# Nanobody against ribosomal protein L22 from Candidatus Bathyarchaeota

A single lysine, set in a helix crowded with other lysines, is the landmark of this binding site: the third loop of the binder gathers around it with a run of aspartates. The target is 60S ribosomal protein L22, a protein of the large ribosomal subunit, here from Candidatus Bathyarchaeota. The binder is a nanobody, a single antibody domain that reaches its target mostly through three loops, CDR1, CDR2 and CDR3.

Every effect on this page is read from how a structure prediction model scores the interface; the structures are computed too, and nothing has been measured.

Target sequence: MEITVDASELKDEGKEVIQGLADFMKEKTRAEVTNESNKVKVKGETITVTKKYLRVLVKKYLHKAELKEYYRVISGDEDTLKIKERKIEED

Starting nanobody: QVQLVESGGGLVQAGGSLRLSCAASGRTSDLLAMGWFRQAPGKEREFVAAINWREGITYYADSVKGRFTISRDNAKNTVYLQMNSLKPEDTAVYYCAAFIVYDDDDDDDLLKTYWGQGTQVTVSS

A model of the two together, with the target as the first chain:
């Protein structure tokens, strides 16, 4: 099983933020985690490599990084989660 | 809290079969998966099998593939382990495990594991 967390919109927060996400996910899942082109890929045949658990991990990381107010996690295509910048309302 | 009640262990001859059951009760709404681990005397607890609660995807240790089958009944919050072609090396205390996801902003422990008391499986040669 391989699930991709597309962190492309975190690019402006810095490479260290995205690598921190990858490190956090590796610690919590104990799975194989790679970070290439701002995509964090989590691979393993285990209960921790599921969209349900990974969504909670990404949300927790954003909270710990003080980015929760600026970003949210959405479901992408099959086996993909996306980190999306929150839209500032105008009116 | 989650409580786990295991049953089905016992003594069986090599080549025989046993069926283990484990029922979960209490706060089970965020159940991610259930599974089985085992511990033989003088060894560390090792993974045997697990099943994702919603999707039903199964996982097995290499040592039990083709001999053991994990299944679940979502309505009863119960997981089963059918153990066939048992070997003396399968002798251990078998522990049911339930994996619960917690989404708490104040707590870094996002996946909590609850354990049963264990049931003895003894396979005689």
């Amino acid at each position: 099983m391989e699930i991709t967390v597309d962190a492309s919109e975190l690019k402006d927060e810095g490479k260290e933020v995205i690598q921190g996400l990858a490190d956090f996910m590796k610690e919590k899942t104990r799975a194989e985690v790679t970070n290439e082109s701002n995509k964090v890929k989590v691979k393993g045949e285990t209960i921790t490599v599921t969209k349900k658990y990974l969504r909670v991990l990404v949300k927790k990381y954003l909270h710990k990084a003080e980015l929760k107010e600026y970003y949210r996690v959405i479901s992408g295509d099959e086996d993909t989660l996306k980190i999306k910048e929150r839209k500032i309302e105008e009116d | 809290q989650v409580q786990l009640v295991e049953s089905g262990g016992g003594l069986v001859q090599a080549g025989g079969s046993l069926r283990l059951s484990c029922a979960a009760s209490g706060r089970t709404s965020d159940l991610l998966a259930m599974g089985w681990f085992r511990q033989a005397p003088g060894k560390e607890r090792e993974f045997v099998a697990a099943i994702n609660w919603r999707e039903g995807i199964t996982y097995y240790a290499d040592s039990v593939k083709g001999r053991f089958t994990i299944s679940r009944d979502n309505a009863k919050n119960t997981v089963y382990l059918q153990m066939n072609s048992l070997k003396p090396e399968d002798t251990a205390v078998y522990y049911c495990a339930a994996f619960i996801v917690y989404d708490d902003d104040d707590d870094d422990d996002l996946l909590k594991t609850y354990w049963g008391q264990g049931t003895q499986v003894t396979v005689s040669s």

Numbering simply runs along each chain as shown, not by an antibody scheme.

The landmark lysine is the target's K60. In the starting model, the backbones of the binder's D104, D105 and D107 hydrogen-bond to it, and D108 forms salt bridges with K60 and K64. D103 pairs with K59 and D105 with K68. Beside this charged patch is a greasy one, where the binder's V101, L110 and L111 cover the target's Y53, V56 and L57. The third area is a target loop, E45 to T50, centered on I47. The binder's A33, Y59 and F99 rest against I47, while L32 lies on K52.

## 1. F99W

This mutant makes one swap in CDR3, F99W, on the starting design. It is predicted to improve binding, so W99 is carried forward. F99 packs against the target's I47, and W99 does the same. The likely reason is size: tryptophan offers a broader aromatic surface to a greasy isoleucine. Elsewhere, the binder's D108 now also lies against K64.

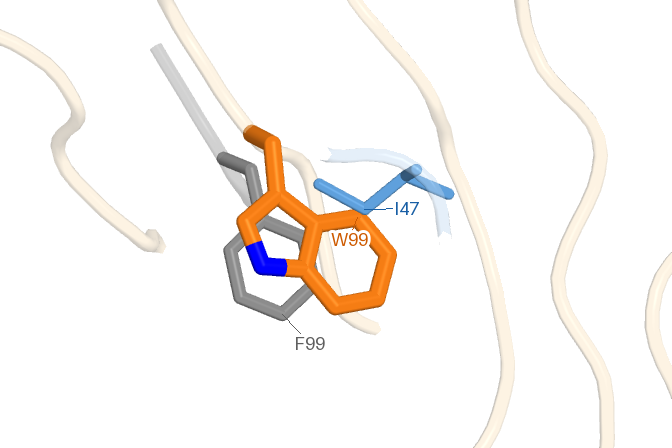
Close-up of F99W beside the target's I47, with the old side chain in gray, the new one in orange and the target in blue. These views use one predicted model apiece and draw its polar contacts as dashes; some don't hold up in repeat predictions, and the text doesn't count them.

## 2. D105P

The swap here is D105P, also in CDR3. The calculation neither favors nor disfavors it against the best design so far, which stays as it is. D105 has three links to the target: a backbone hydrogen bond to K60, packing against H63 and a salt bridge with K68. P105 keeps only the first, and D108 no longer rests on K64. Since the prediction hardly moves, the salt bridge with K68 probably contributes little, perhaps because a charge pair at a surface is easily replaced by water.

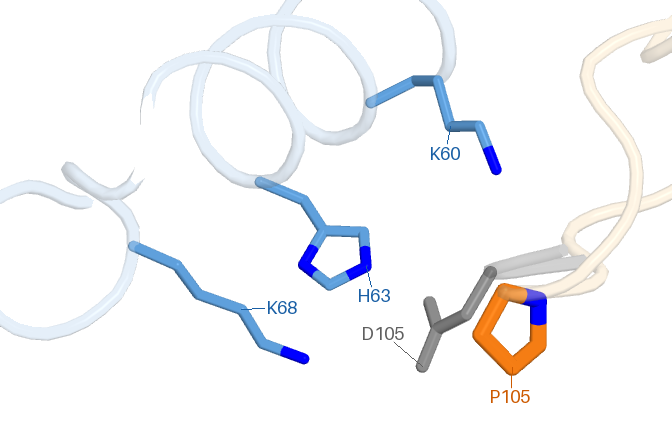
Close-up of D105P with the target's K60, H63 and K68.

## 3. W99Y

This mutant returns to position 99 with the swap W99Y. It is expected to be a weaker binder than the best design so far, and W99 stays. Both side chains pack against I47, so the list of contacts does not separate them. Tyrosine is smaller than tryptophan and carries a polar hydroxyl, which may suit this greasy neighbor less well.

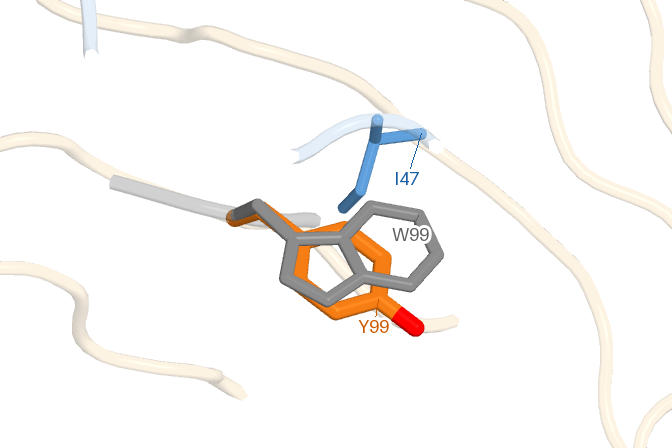
Close-up of W99Y beside the target's I47.

## 4. L110W

L110W puts a large aromatic near the end of CDR3. The calculation disfavors it relative to the best design so far, and L110 is kept. L110 covers the target's V56, L57 and K60. W110 holds all three and adds F24, yet contacts are lost around it: L32 comes away from Y53, and D105 loses both its backbone hydrogen bond to K60 and its packing against H63. One reading is that the extra bulk disturbs neighbors that leucine leaves in place.

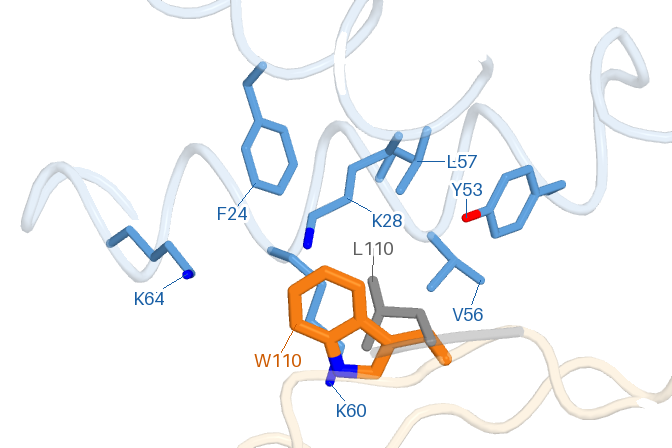
Close-up of L110W with the target's F24, K28, Y53, V56, L57, K60 and K64.

## 5. D108F

Here the swap is D108F, within the acidic stretch of CDR3. The mutant is predicted to impair binding, and the best design so far is unchanged. D108 forms salt bridges with the target's K60 and K64, packs against K64 and has a backbone hydrogen bond to K28. F108 makes no lasting contact with the target. Phenylalanine has no charge to offer the lysines, which probably accounts for at least part of the loss.

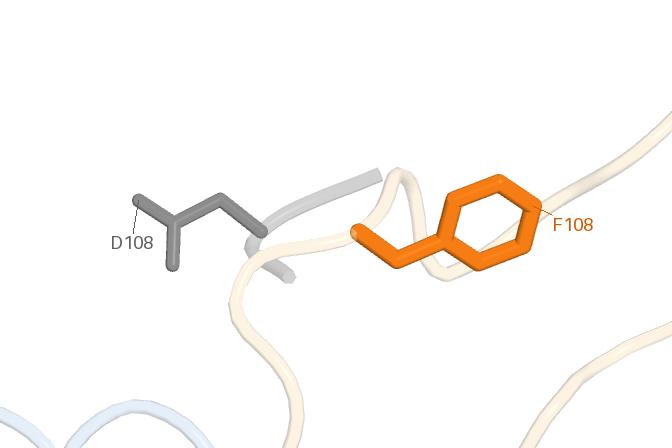
Close-up of D108F, with the old binder laid onto the new pose and no target residue close enough to be drawn.

## 6. D30V

D30V is a swap in CDR1, at the edge of the interface. It is expected to be a weaker binder than the best design so far, so D30 remains. Both D30 and V30 only graze the target's K52, and the one listed change lies elsewhere, where D108 stops packing against K64. The contacts explain little here. Removing a negative charge close to a lysine-rich surface is a plausible cause, but no more than that.

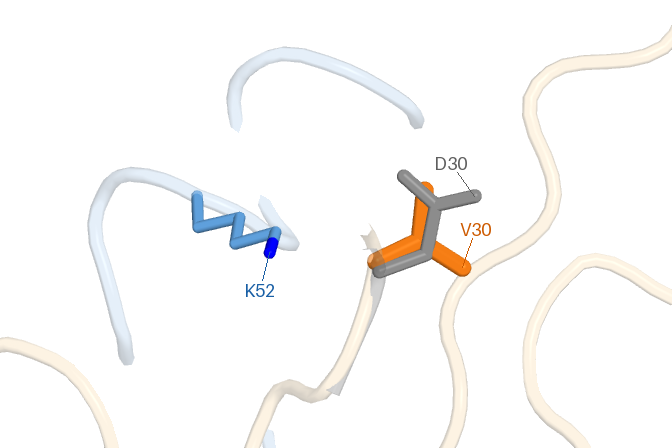
Close-up of D30V beside the target's K52.

## 7. L111W

This mutant swaps the neighbor of L110, as L111W. The calculation strongly disfavors it against the best design so far, and L111 stays. L111 packs against the target's Y53. With W111 the model cannot place the binder reliably, so its new contacts cannot be read. Tryptophan is much bulkier than leucine, and the space beside Y53 may be too small for it.

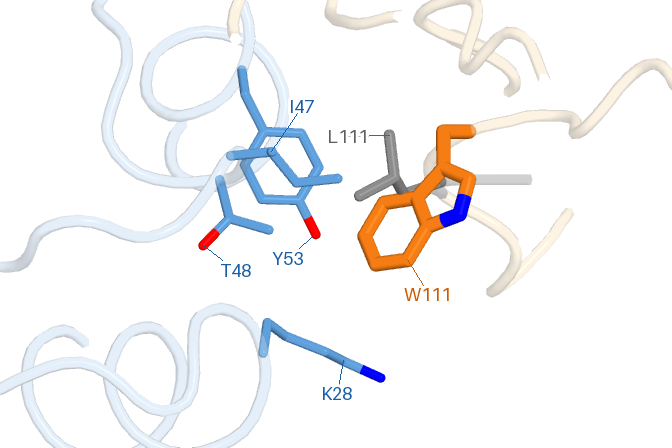
Close-up of L111W with the target's K28, I47, T48 and Y53.

## 8. D104R

D104R turns a negative side chain in CDR3 into a positive one. Predicted binding is about level with the best design so far, which is kept. D104 touches K60 through a backbone hydrogen bond, and R104 makes the same bond. That may be why the swap matters so little: the listed contact belongs to the backbone, not to the side chain that changes.

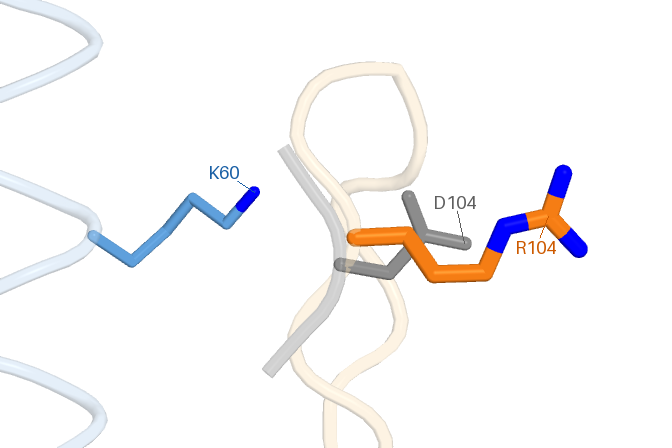
Close-up of D104R beside the target's K60.

## 9. Y59N

The swap Y59N is in CDR2, facing the target's loop. It is predicted to impair binding, and the best design so far keeps Y59. Y59 lies across E45, T46 and I47, whereas N59 only brushes E45. Further away, L110 comes off V56 and L57, and D108 comes off K64. Asparagine is small and polar, so it probably cannot replace the broad aromatic surface that tyrosine lays over this loop.

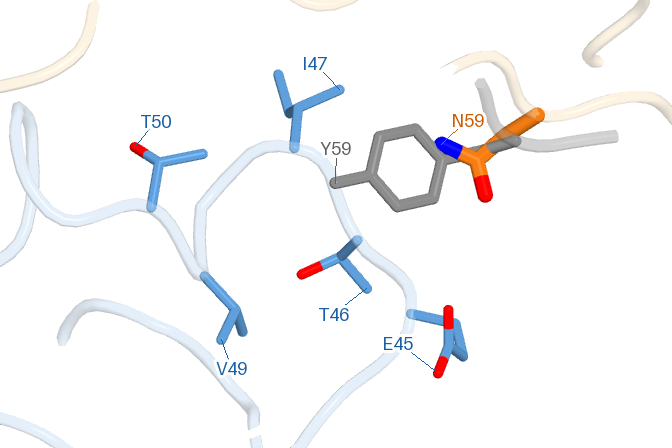
Close-up of Y59N with the target's E45, T46, I47, V49 and T50.

## 10. L32Y

This mutant changes CDR1 with L32Y. It is expected to be a far weaker binder than the best design so far, and L32 stays for now. L32 packs against the target's I47, K52 and Y53. Y32 keeps I47 and K52 and adds two hydrogen bonds, one to the backbone of I47 and one to T50. On paper that looks like a gain, so the contacts do not explain the result. The bulk of tyrosine at a tight position is one possible cause.

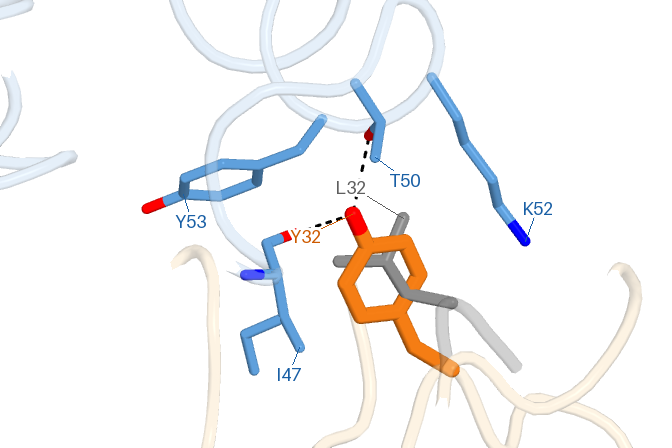
Close-up of L32Y with the target's I47, T50, K52 and Y53.

## 11. L32N

The same position takes a different swap, L32N. The calculation strongly favors it over the best design so far, and N32 is carried forward. N32 gives up leucine's packing against I47, K52 and Y53. In return it hydrogen-bonds to the backbone of I47 and to T50, and also rests on T50. Around it, Y59 gains a hydrogen bond to the backbone of T46 and V101 reaches K52, while D108 loses its backbone bond to K28 and its packing against K64. Y32 makes the same two hydrogen bonds, so they cannot be the whole story; asparagine's smaller size probably matters as well.

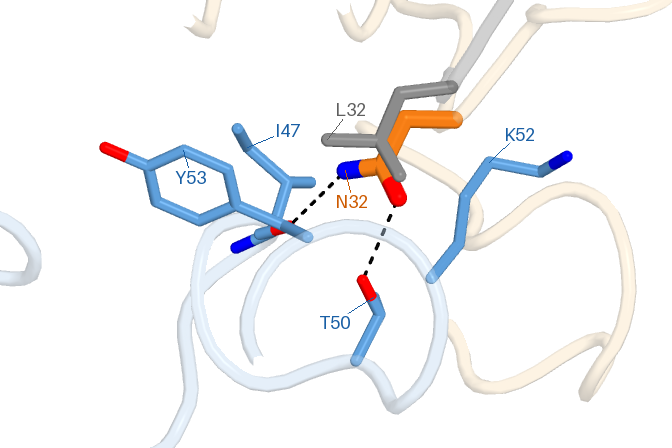
Close-up of L32N with the target's I47, T50, K52 and Y53.

## 12. D108T

D108T replaces the aspartate with a small, uncharged side chain. It is predicted to impair binding severely, and D108 is kept in the best design so far. D108 holds salt bridges with the target's K60 and K64, and T108 has no lasting contact at all. The backbone bonds to K60 also shift: D106 gains one, while D104 and D107 lose theirs. As with F108, the missing negative charge is the likeliest reason.

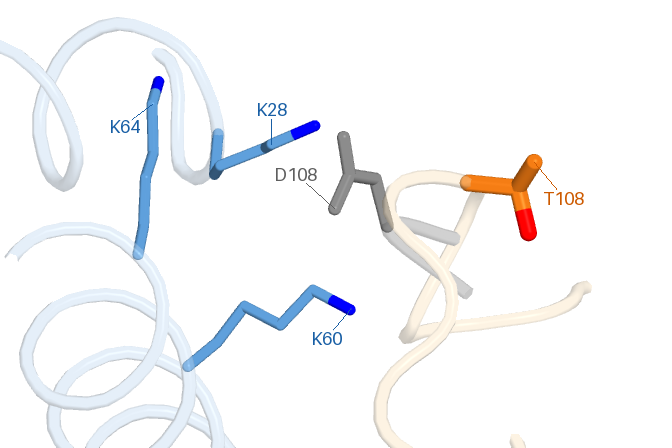
Close-up of D108T with the target's K28, K60 and K64.

## 13. D105P, on the current design

D105P is tried again, now with N32 in place. Once more the calculation sees no real difference from the best design so far, and D105 stays. P105 keeps the backbone hydrogen bond to K60 and the packing against H63 but gives up the salt bridge with K68. D104 also loses its backbone bond to K60, and D108 its salt bridge with K64. That the prediction holds level again suggests that the charge at position 105 is not essential.

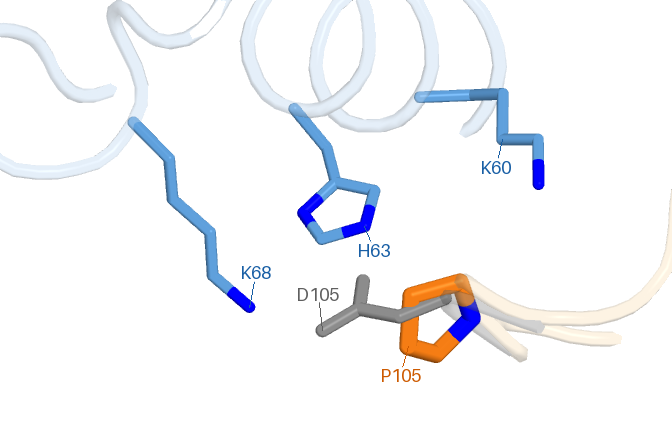
Close-up of D105P with the target's K60, H63 and K68.

## 14. D108E

This swap, D108E, keeps the negative charge and lengthens the side chain. The mutant is nevertheless expected to be a far weaker binder than the best design so far, so D108 remains. E108 pairs with the target's K28 and K64 instead of K60 and K64, and has a backbone hydrogen bond to K28. In CDR2, A50 now meets I47, and N52 and I57 meet T46, while Y59 loses its hydrogen bond to the backbone of T46. Charge alone is evidently not enough in the model; the added length may not fit here.

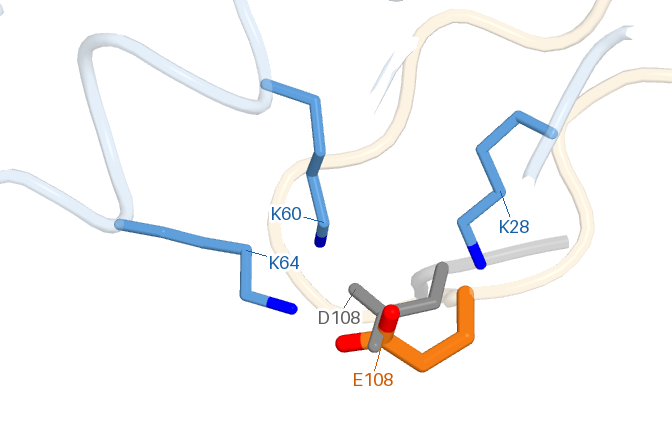
Close-up of D108E with the target's K28, K60 and K64.

## 15. E55Y

E55Y places an aromatic in CDR2. The calculation strongly disfavors it against the best design so far, which keeps E55. E55 rests on the target's M1, but Y55 finds no stable partner. Nearby, I57 comes off M1 and Y59 comes off E45 and I47, while L111 gains T48. Tyrosine is larger than glutamate and also lacks its charge, and this mutant cannot show which difference matters.

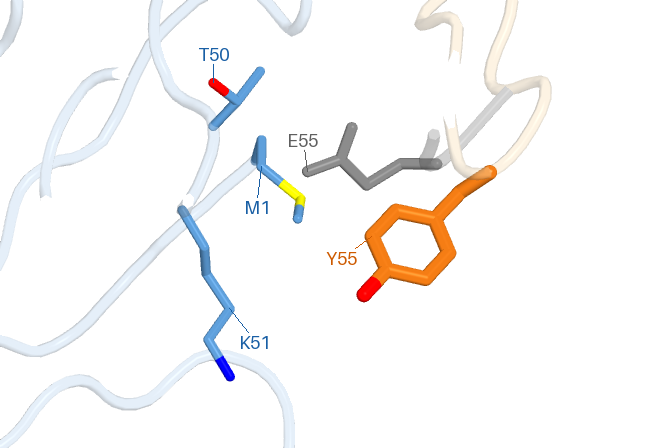
Close-up of E55Y with the target's M1, T50 and K51.

## 16. A33Y

A33Y exchanges one of the smallest side chains in CDR1 for a large one. It is predicted to impair binding severely, and A33 is kept in the best design so far. A33 sits directly against the target's I47. With Y33 the model no longer settles on a trustworthy placement, so no new contacts can be interpreted. A crowded position with no space for an aromatic ring would fit this result.

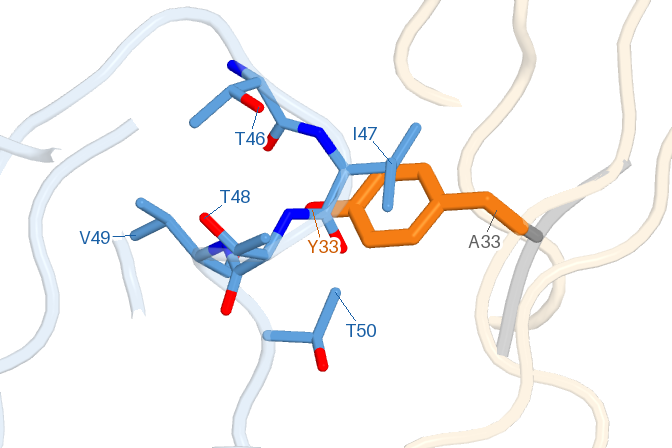
Close-up of A33Y, with the variant laid onto the earlier design's pose, and the target's T46, I47, T48, V49 and T50.

## 17. N32F

The swap N32F puts a large, nonpolar ring at position 32. This mutant is expected to be a far weaker binder than the best design so far, and N32 stays. N32 hydrogen-bonds to the backbone of I47 and to T50, and rests on T50. F32 cannot form those side-chain bonds, and its placement is too uncertain to read. Like Y32 it is bulky, so size is again a reasonable suspect.

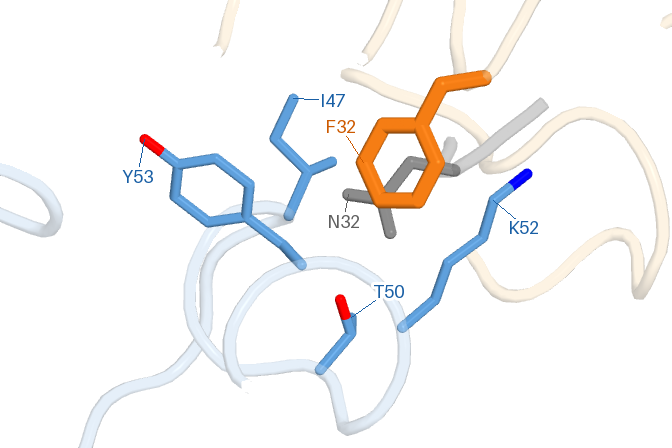
Close-up of N32F with the target's I47, T50, K52 and Y53.

## 18. N52L

N52L turns a polar CDR2 side chain into a greasy one. The swap is favored by the calculation over the best design so far, and L52 is carried forward. N52 touches only T50, whereas L52 packs against both I47 and T50. There is a price, since Y59 loses its hydrogen bond to the backbone of T46 and its packing against I47. The gain probably comes from placing a nonpolar side chain against the nonpolar I47.

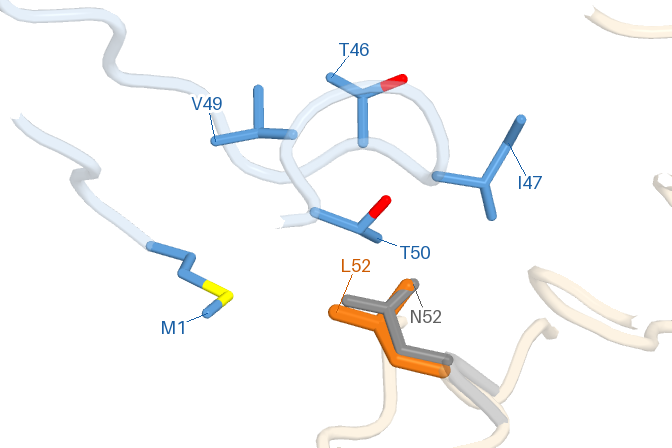
Close-up of N52L with the target's M1, T46, I47, V49 and T50.

## 19. W99R

This mutant swaps the tryptophan of CDR3 for a positive side chain, W99R. The calculation strongly disfavors it against the best design so far, and W99 is kept. W99 packs against I47, while the model with R99 gives no dependable placement. A charged arginine is a poor match for a greasy isoleucine, and the target around it is already rich in positive charge.

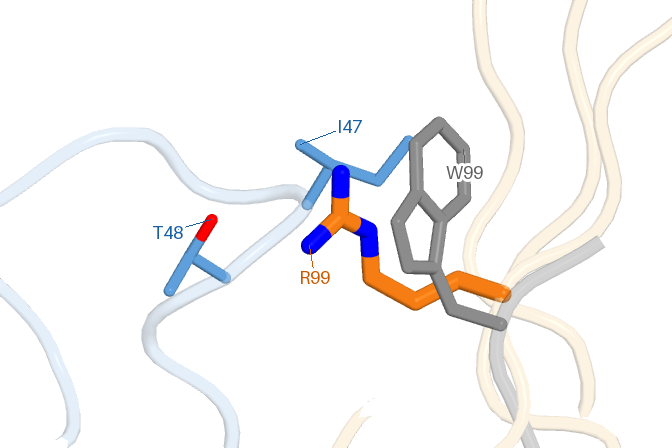
Close-up of W99R with the target's I47 and T48.

## The best design overall

The best design overall is the starting nanobody with F99W/L32N/N52L. It is predicted to bind far more strongly than the start, and the model is confident of its interface. Whether it binds in reality is unknown.

Final nanobody: QVQLVESGGGLVQAGGSLRLSCAASGRTSDLNAMGWFRQAPGKEREFVAAILWREGITYYADSVKGRFTISRDNAKNTVYLQMNSLKPEDTAVYYCAAWIVYDDDDDDDLLKTYWGQGTQVTVSS

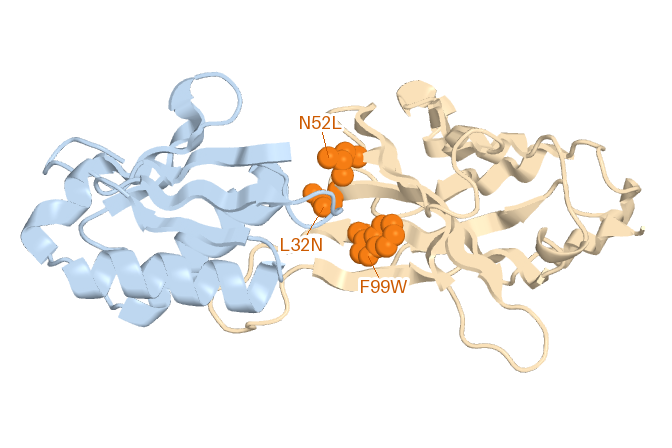
The whole final complex, with the target in pale blue, the binder in pale orange and the side chains that differ from the start as orange spheres.

## What this target wants from a binder

The predictions favor a binder that treats the site as three surfaces. On the lysine helix, position 108 needs an aspartate: phenylalanine, threonine and even glutamate are all predicted to be worse, so both the charge and the length seem to count. The other acids are not equally demanding. D105P leaves the prediction level on two backgrounds, and D104R does so on the one tested, which fits with backbone bonds to K60 doing much of their work. D103, paired with K59, is never tested.

Around I47, the predictions favor a broad, nonpolar aromatic at position 99, where tryptophan outdoes phenylalanine, tyrosine and arginine. Leucine at 52 adds to this greasy contact, and alanine at 33 is best left small, judging by the one swap tried. Position 32 favors a compact polar side chain that can hydrogen-bond to the backbone of I47 and to T50. Tyrosine makes those bonds too and still does badly, so bulk there is best avoided. Y59 should stay aromatic rather than become asparagine, though that swap was tried before N32 and L52 were in place.

Over Y53, V56 and K60, leucines at 110 and 111 are favored over tryptophan, with the heavier predicted penalty at 111. At the edges, E55 near M1 and D30 near K52 are also better kept than replaced by tyrosine and valine, although the reasons are less clear.

The broad lesson is to match each patch in kind and in size: aspartate for the lysines, nonpolar surface for I47, and no large ring where a small side chain already fits.